Reading a nanobody interface on a bacterial repressor

The target is a transcriptional repressor from Bacillota, or possibly one domain of it. The nanobody is modelled against a mostly helical site, with some adjoining loops, where hydrophobic side chains lie among charged and polar ones. All structures and binding effects here are computed estimates that only experiments could confirm.

Target sequence: MDTDNLKNMLIEADIRPTFQRLKILEYLNLNHTHPTVDEIYINLCPIIPTLSKTTVYNTLKSFVKANIVDEIKIENTEIRYDIITEPHGHFKCKKCGTIYNFHFPYNLVDSEDLKDFEIDSKNIYLSGTCPKCQDADI

Starting nanobody: EVQLVESGGRLVRTGGSLRLSCAASGSISSIWYMGWFRQAPGKEREVVALIFFSDGETWHADFVKGRFTISRDNAKNTVYLQMNSLKPEDTAVYYCAANLVNYIGHYWGQGTQVTVSS

In silico complex, binder last:
């Protein structure tokens, strides 16, 4: 996802796209390492001298509230963060009809057939048999 | 692994000009940004200028604005710092740095000395 798309995500969420906010969001978009507040701070403080851990935390909380970023809580570990990209996937089980939601990276589909195309949205629709229906005997 | 090699540091007179270069080599496929930092004797290292590889956006510290210009050669993964109207307070070791996608921390060069005489 390019910088203009990240800026538009903030604007659409009624968040003013300051340099600090954009670089925090850009870091998450480029780095799929599920970073903590400390890891984001360590990478950005050399280039944003006024940045504090508190500012990073508050920025991430605003992104979580705006559904731009997910908080990932693993028991007995620090909270980690990941960007919520526009791409959403849906899997429909043909046996039970249940629809499962899943997320995929914005760059999951990268084809030479689309070279130099400007892609405005990506959507994945799958159908098949869910694990519950696969475990059914008969 | 990324290696950064700076060059171009030397003694110049006040008001003079100098161009620093930094060549990146190794596993460089995912550079997010490169930049120049400097450290004067007894002072902490400070950011001078940045160039972001995603969109070519540049940033310059207020103390060098209008005097220094960062640029890059996309074909060579080389970043330059054009330094004009040099002042004695610009005397420092200048370090090149790179930040890579999916990497925590920075790669640093060994530094190049710039000395501005009055």
């Amino acid at each position: 996802m390019d910088t203009d798309n990240l800026k538009n995500m903030l604007i659409e969420a009624d968040i003013r796209p300051t340099f600090q906010r954009l670089k925090i969001l850009e870091y998450l978009n480029l780095n799929h390492t599920h970073p903590t507040v400390d890891e984001i701070y360590i990478n950005l403080c050399p280039i944003i001298p006024t940045l504090s851990k508190t500012t990073v935390y508050n920025t991430l909380k605003s992104f979580v509230k705006a559904n731009i970023v997910d908080e990932i809580k693993i028991e007995n570990t620090e909270i980690r963060y990941d960007i919520i990209t526009e791409p959403h996937g849906h899997f429909k089980c043909k046996k039970c009809g249940t629809i499962y939601n899943f997320h995929f990276p914005y760059n999951l589909v990268d084809s030479e057939d689309l070279k130099d195309f400007e892609i405005d949205s990506k959507n994945i629709y799958l159908s098949g048999t869910c694990p519950k229906c696969q475990d059914a005997d008969i | 692994e990324v290696q950064l090699v700076e060059s171009g540091g030397r003694l110049v007179r006040t008001g003079g000009s100098l161009r620093l270069s930094c060549a990146a080599s190794g596993s460089i496929s995912s550079i997010w940004y490169m930049g120049w930092f400097r450290q004067a004797p007894g002072k902490e290292r400070e950011v001078v200028a940045l160039i972001f590889f995603s969109d070519g956006e540049t940033w310059h510290a207020d103390f060098v604005k209008g005097r220094f210009t960062i640029s890059r050669d996309n074909a060579k993964n080389t970043v330059y710092l054009q330094m004009n109207s040099l002042k004695p307070e610009d005397t420092a070791v200048y370090y090149c740095a790179a930040n890579l996608v999916n990497y925590i921390g920075h790669y640093w060069g060994q530094g190049t000395q710039v000395t501005v005489s009055s």

Each step changes the parent, meaning the best design so far, and is compared with it. CDR1, CDR2 and CDR3 are the nanobody's binding loops.

Step 1. Is predicted binding preserved, improved, or reduced following H106Y?

Result: Greatly reduced. The binder's His106, in CDR3, rests against target Pro46, but with tyrosine there the complex has no reliable predicted arrangement. The larger ring may be hard to fit in these surroundings. The parent stays.

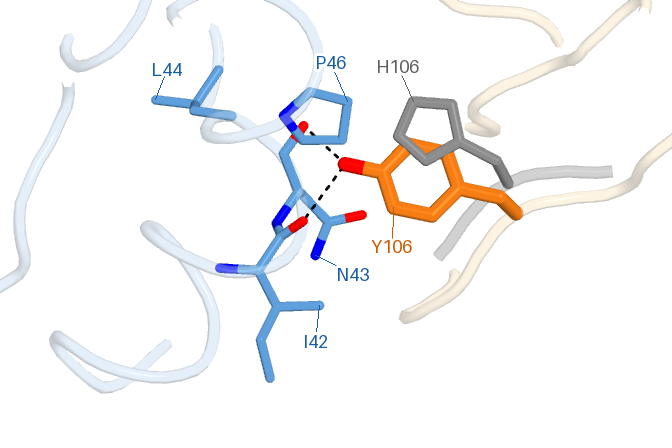
H106Y near target Ile42, Asn43, Leu44 and Pro46, with the old side chain gray, the new one orange and target residues blue. Each close-up shows one of several predicted models, with close polar atoms joined by dashes; the description keeps to bonds found in a majority of the models.

Step 2. Would the Y103S variant bind better or worse than the parent?

Result: Neither; it is predicted to bind about the same. Tyr103 in CDR3 only grazes target Asn31 and Asn43, and serine brushes those and target Tyr27. The ring seems to contribute little here, and the change is not kept.

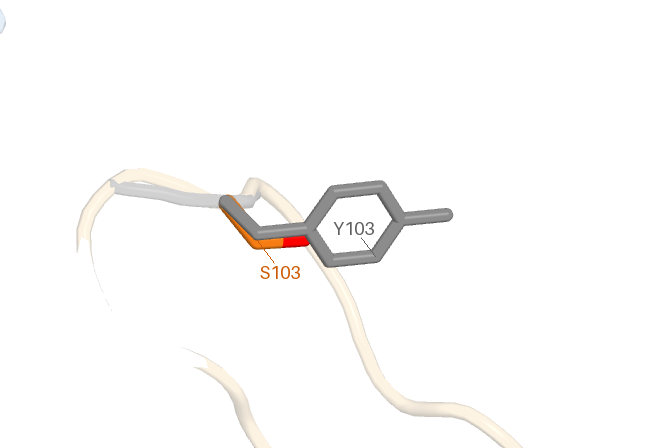
Y103S, with no target residue near enough to draw.

Step 3. Are W32E, V101T and G105A likely to make the binder stickier?

Result: No, it is predicted to be far less sticky. Trp32 in CDR1 hydrogen-bonds to target Glu26 and lies against target Glu26, Tyr27, Leu30 and Leu44. In CDR3, Val101 meets target Leu30, while Gly105 skims target Asn43. The variant cannot be placed confidently. Replacing a broad ring with a negative charge beside a glutamate is a plausible cause, though the changes are not separated.

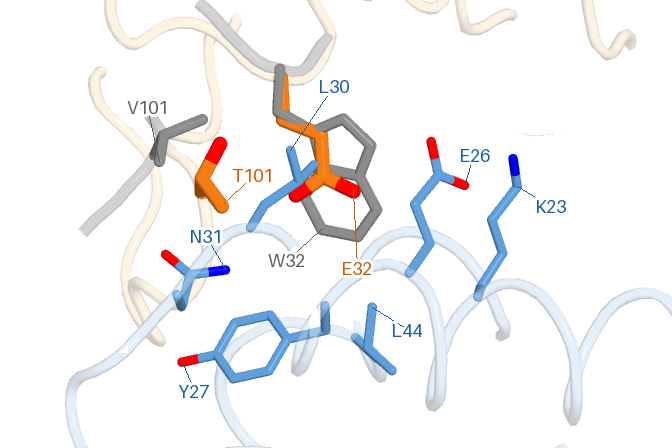
W32E and V101T laid onto the parent's pose, near target Glu26, Tyr27, Leu30 and Leu44.

Step 4. Should we expect Y33E, V101T and I104Y to leave binding intact, or change it?

Result: Change it, much for the worse in the prediction. In the parent, CDR1's Tyr33 touches target Ile47, and CDR3's Val101 and Ile104 touch target Leu30 and Glu39 respectively. No convincing complex emerges for the variant. Glutamate and threonine may be poor partners for hydrophobic surfaces, but the bulkier tyrosine could also matter.

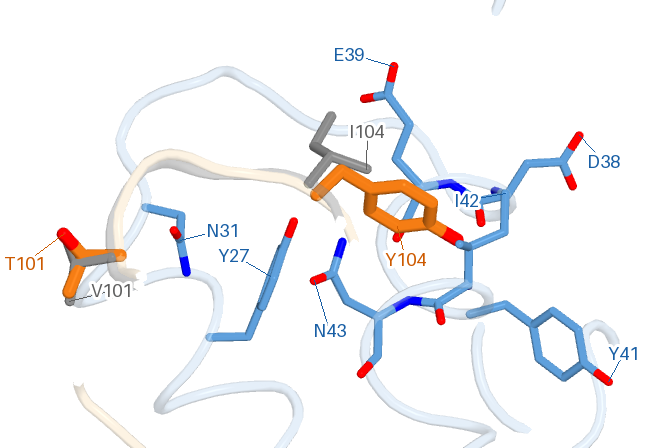
I104Y and V101T laid onto the parent's pose, near target Tyr27, Asn31, Glu39 and Asn43.

Step 5. If S54T went into the binder, would the complex be more or less stable?

Result: More stable, as modelled. Ser54 in CDR2 hydrogen-bonds to target Glu26, whereas threonine leans on target Leu30. Its extra methyl group may supply hydrophobic contact worth more than that bond. S54T is carried forward.

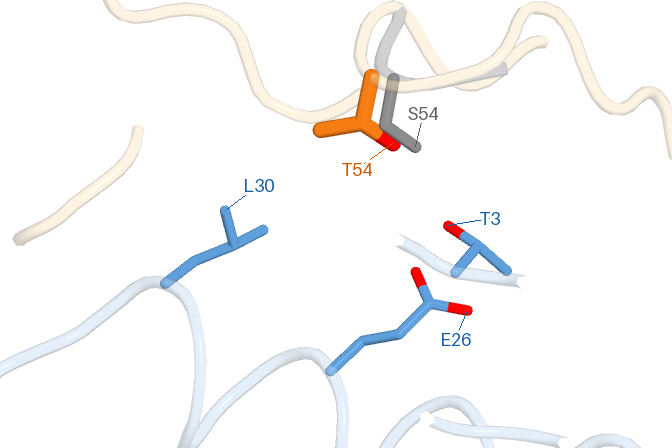
S54T beside target Thr3, Glu26 and Leu30.

Step 6. What is the verdict on H106Y in this new parent?

Result: Predicted to be strongly detrimental. The binder's His106 still meets target Pro46, and tyrosine again leaves the docking uncertain. The threonine in CDR2 evidently does not help accommodate it.

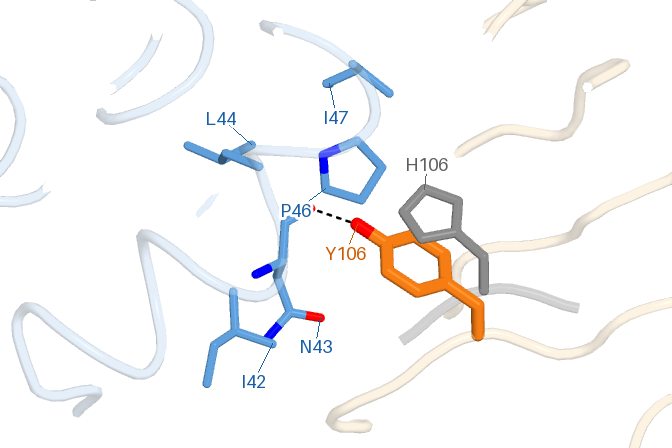
H106Y near target Asn43, Pro46 and Ile47.

Step 7. Is binding preserved, improved, or reduced when Y103S joins S54T?

Result: Improved, according to the prediction. In this parent, the backbone of binder Tyr103 hydrogen-bonds to target Asn43. Serine makes only glancing contact with target Asn31 and Asn43, and binder Asn102 loses its hydrogen bond to the backbone of target His32. These contacts do not explain the gain. Y103S is carried forward.

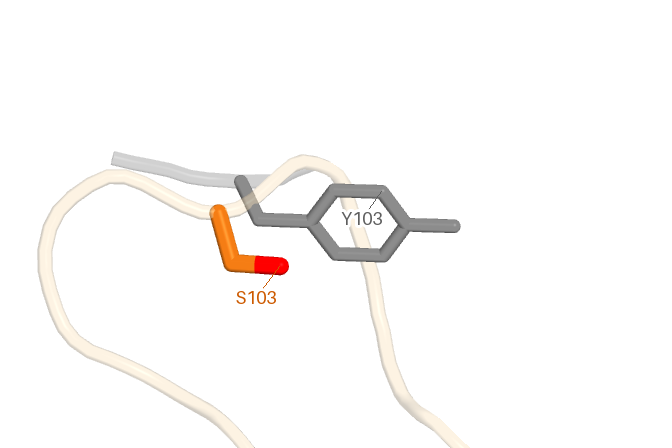
Y103S, with no target residue within drawing range.

Step 8. Would a variant with W32Y, T54S and S103Y bind better or worse than the parent?

Result: Far worse, as computed. No dependable pose is found. Two changes undo the kept threonine against target Leu30 and the serine near target Asn31 and Asn43, so this is simply the starting nanobody plus W32Y. Since the start does dock, tyrosine appears unable to replace tryptophan's broad packing and hydrogen bond to target Glu26.

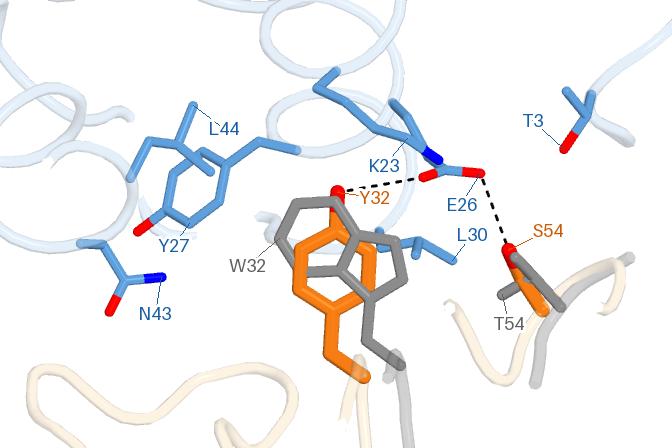
W32Y and T54S near target Glu26, Tyr27, Leu30 and Leu44.

Step 9. Is Y33F likely to make the binder stickier?

Result: No, it is expected to be less sticky. Either ring at this CDR1 position sits against target Ile47, but binder Asp55 loses its packing with target Thr3. Removing the hydroxyl may subtly shift neighboring loops. The parent stays.

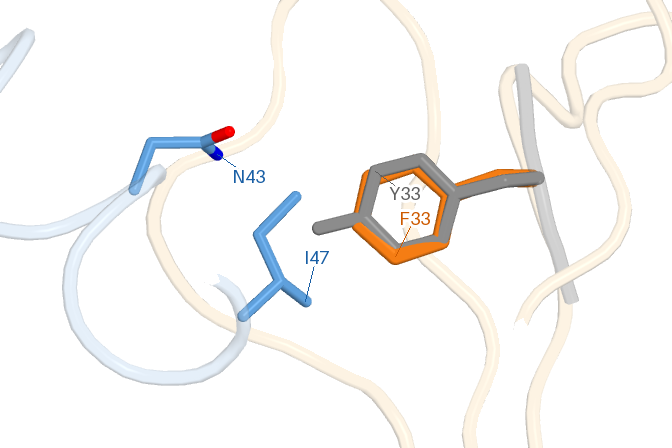
Y33F beside target Asn43 and Ile47.

Step 10. Should we expect W59L, V101I and H106I to leave binding intact, or change it?

Result: Change it, with a large predicted loss. Leu59 in CDR2 still meets target Phe19, and Ile101 and Ile106 in CDR3 still meet target Leu30 and Pro46. Binder Phe52 gains contact with target Ile47, while binder Thr54 and Asn102 gain hydrogen bonds to target Glu26 and the His32 backbone. Binder Glu57 also no longer sits close to the like charge of target Glu26. None of this explains the loss, although aliphatic side chains may cover the surface less well than the rings they replace.

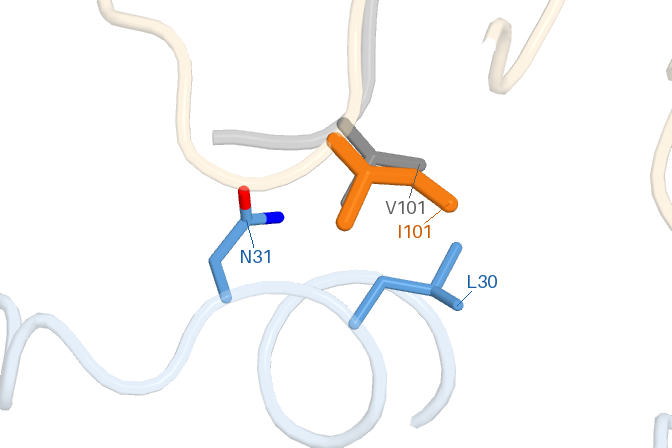
V101I beside target Leu30 and Asn31.

Step 11. If W32Y, S103R and H106L went into the binder, would the complex be more or less stable?

Result: Much less stable, by prediction. The changes remove the tryptophan at target Glu26 and the histidine at target Pro46, and put a long, charged arginine where serine hardly reached the target. The variant has no trustworthy placement. Step 8 makes W32Y a suspect without clearing the others.

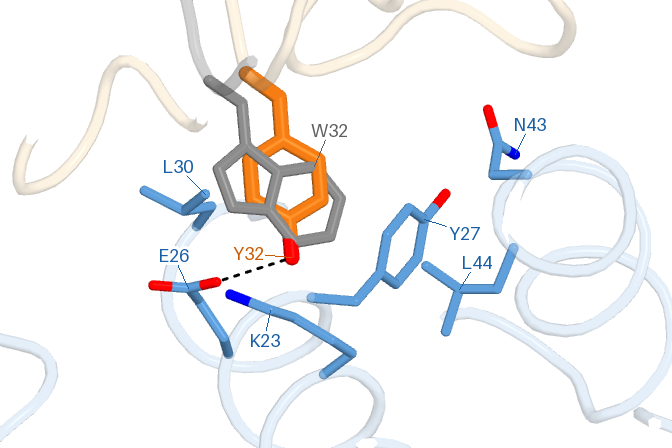
W32Y among target Glu26, Tyr27, Leu30 and Leu44.

Step 12. What is the verdict on L50M, E57D and N99E?

Result: Highly detrimental to computed binding. In the parent's CDR2, Leu50 touches target Ile47 and Glu57 forms a salt bridge with target Lys23. In CDR3, Asn99 hydrogen-bonds to target Asn43. The variant's docking is unresolved, so causes are conjectural: aspartate may fall short of the lysine, glutamate lacks asparagine's hydrogen-bond donor, and flexible methionine may fit less snugly.

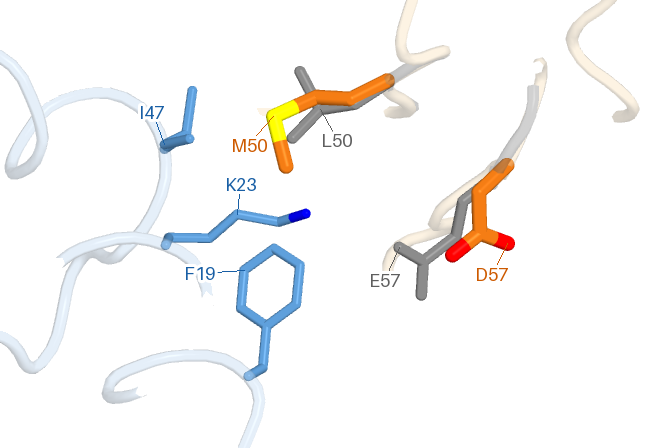
E57D and L50M laid onto the parent's pose, near target Phe19, Lys23 and Ile47.

Step 13. With S54T and Y103S in place, is binding preserved, improved, or reduced following H106Y?

Result: Sharply reduced in the model. Exchanging the histidine against target Pro46 again yields no credible complex. Shrinking binder position 103 is apparently not enough to admit the tyrosine.

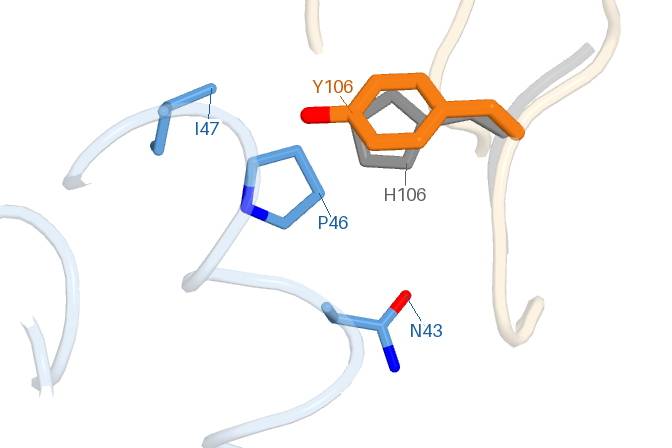
H106Y beside target Asn43, Pro46 and Ile47.

Step 14. Would the T54I variant bind better or worse than the parent?

Result: It is predicted to bind far worse. Isoleucine keeps the CDR2 contact with target Leu30, and binder Asn102 regains its bond to the backbone of target His32, so the contacts offer no clear cause. Perhaps a larger side chain with no hydroxyl is unsuitable so near target Glu26.

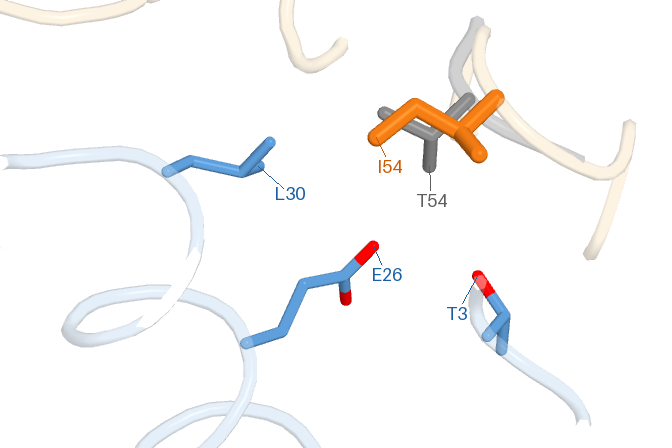
T54I beside target Thr3, Glu26 and Leu30.

Step 15. Is G105H likely to make the binder stickier?

Result: No, it is modelled as much less sticky. Gly105 in CDR3 scarcely contacts target Asn43, yet the histidine variant finds no clear pose. The loop may need glycine's small size or its backbone freedom.

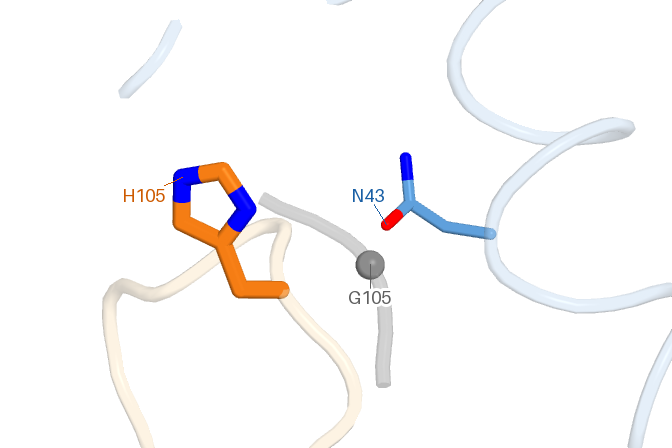
G105H beside target Asn43.

Step 16. Should we expect Y33F, V101I and H106Y to leave binding intact, or change it?

Result: Change it, for the better in the prediction. Binder Phe33 and Ile101 keep the contacts with target Ile47 and Leu30 respectively. Where binder His106 met only target Pro46, Tyr106 nestles against target Asn43, Pro46 and Ile47 and hydrogen-bonds to the backbone of that asparagine.

On this same parent, Y33F alone is worse and H106Y alone far worse, so the effects depend on one another. Both rings touch target Ile47, and removing one hydroxyl may make room for the other. V101I is never tried alone, however, and no single change can take the credit. All three are kept.

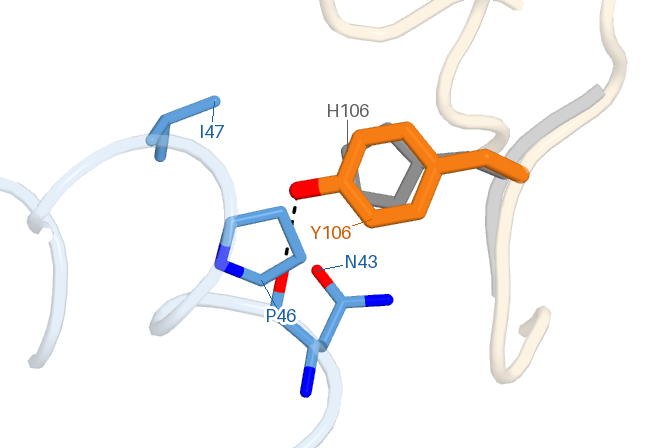
H106Y with target Asn43, Pro46 and Ile47.

This variant is the best overall, carrying Y33F, S54T, V101I, Y103S and H106Y. It is predicted to bind far better than the start, with moderate confidence in the modelled interface.

Final nanobody: EVQLVESGGRLVRTGGSLRLSCAASGSISSIWFMGWFRQAPGKEREVVALIFFTDGETWHADFVKGRFTISRDNAKNTVYLQMNSLKPEDTAVYYCAANLINSIGYYWGQGTQVTVSS

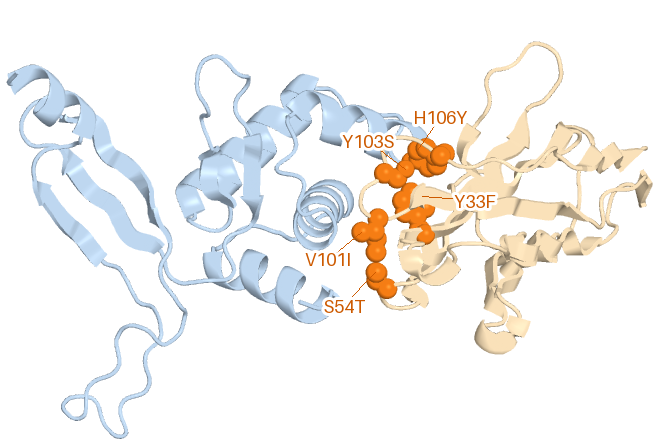
The whole final complex, with the target pale blue, the binder pale orange and side chains that differ from the start as orange spheres.

For this target, the predictions favor aromatic and hydrophobic cover supported by polar contacts. Binder Trp32 spans target Glu26, Tyr27, Leu30 and Leu44, while binder Phe52 and Trp59 cover target Phe19. Binder Thr54 and Ile101 meet target Leu30, with threonine preferred to both serine and isoleucine at position 54. Around target Pro46 and Ile47, the favored binder rings are Phe33 and Tyr106, introduced together with Ile101 and flanked by Leu50 and framework Phe37 and Val47. The best design also keeps binder Glu57 paired with target Lys23, binder Asn99 bonded to target Asn43, and small residues at binder positions 103 and 105.

The predictions argue against replacing binder Trp32, putting bulky side chains at positions 54 or 105, or introducing Phe33 or Tyr106 alone. More tentatively, since these changes come only in groups, they disfavor acidic or polar replacements at binder positions 33 and 101, which face the target's hydrophobic side chains.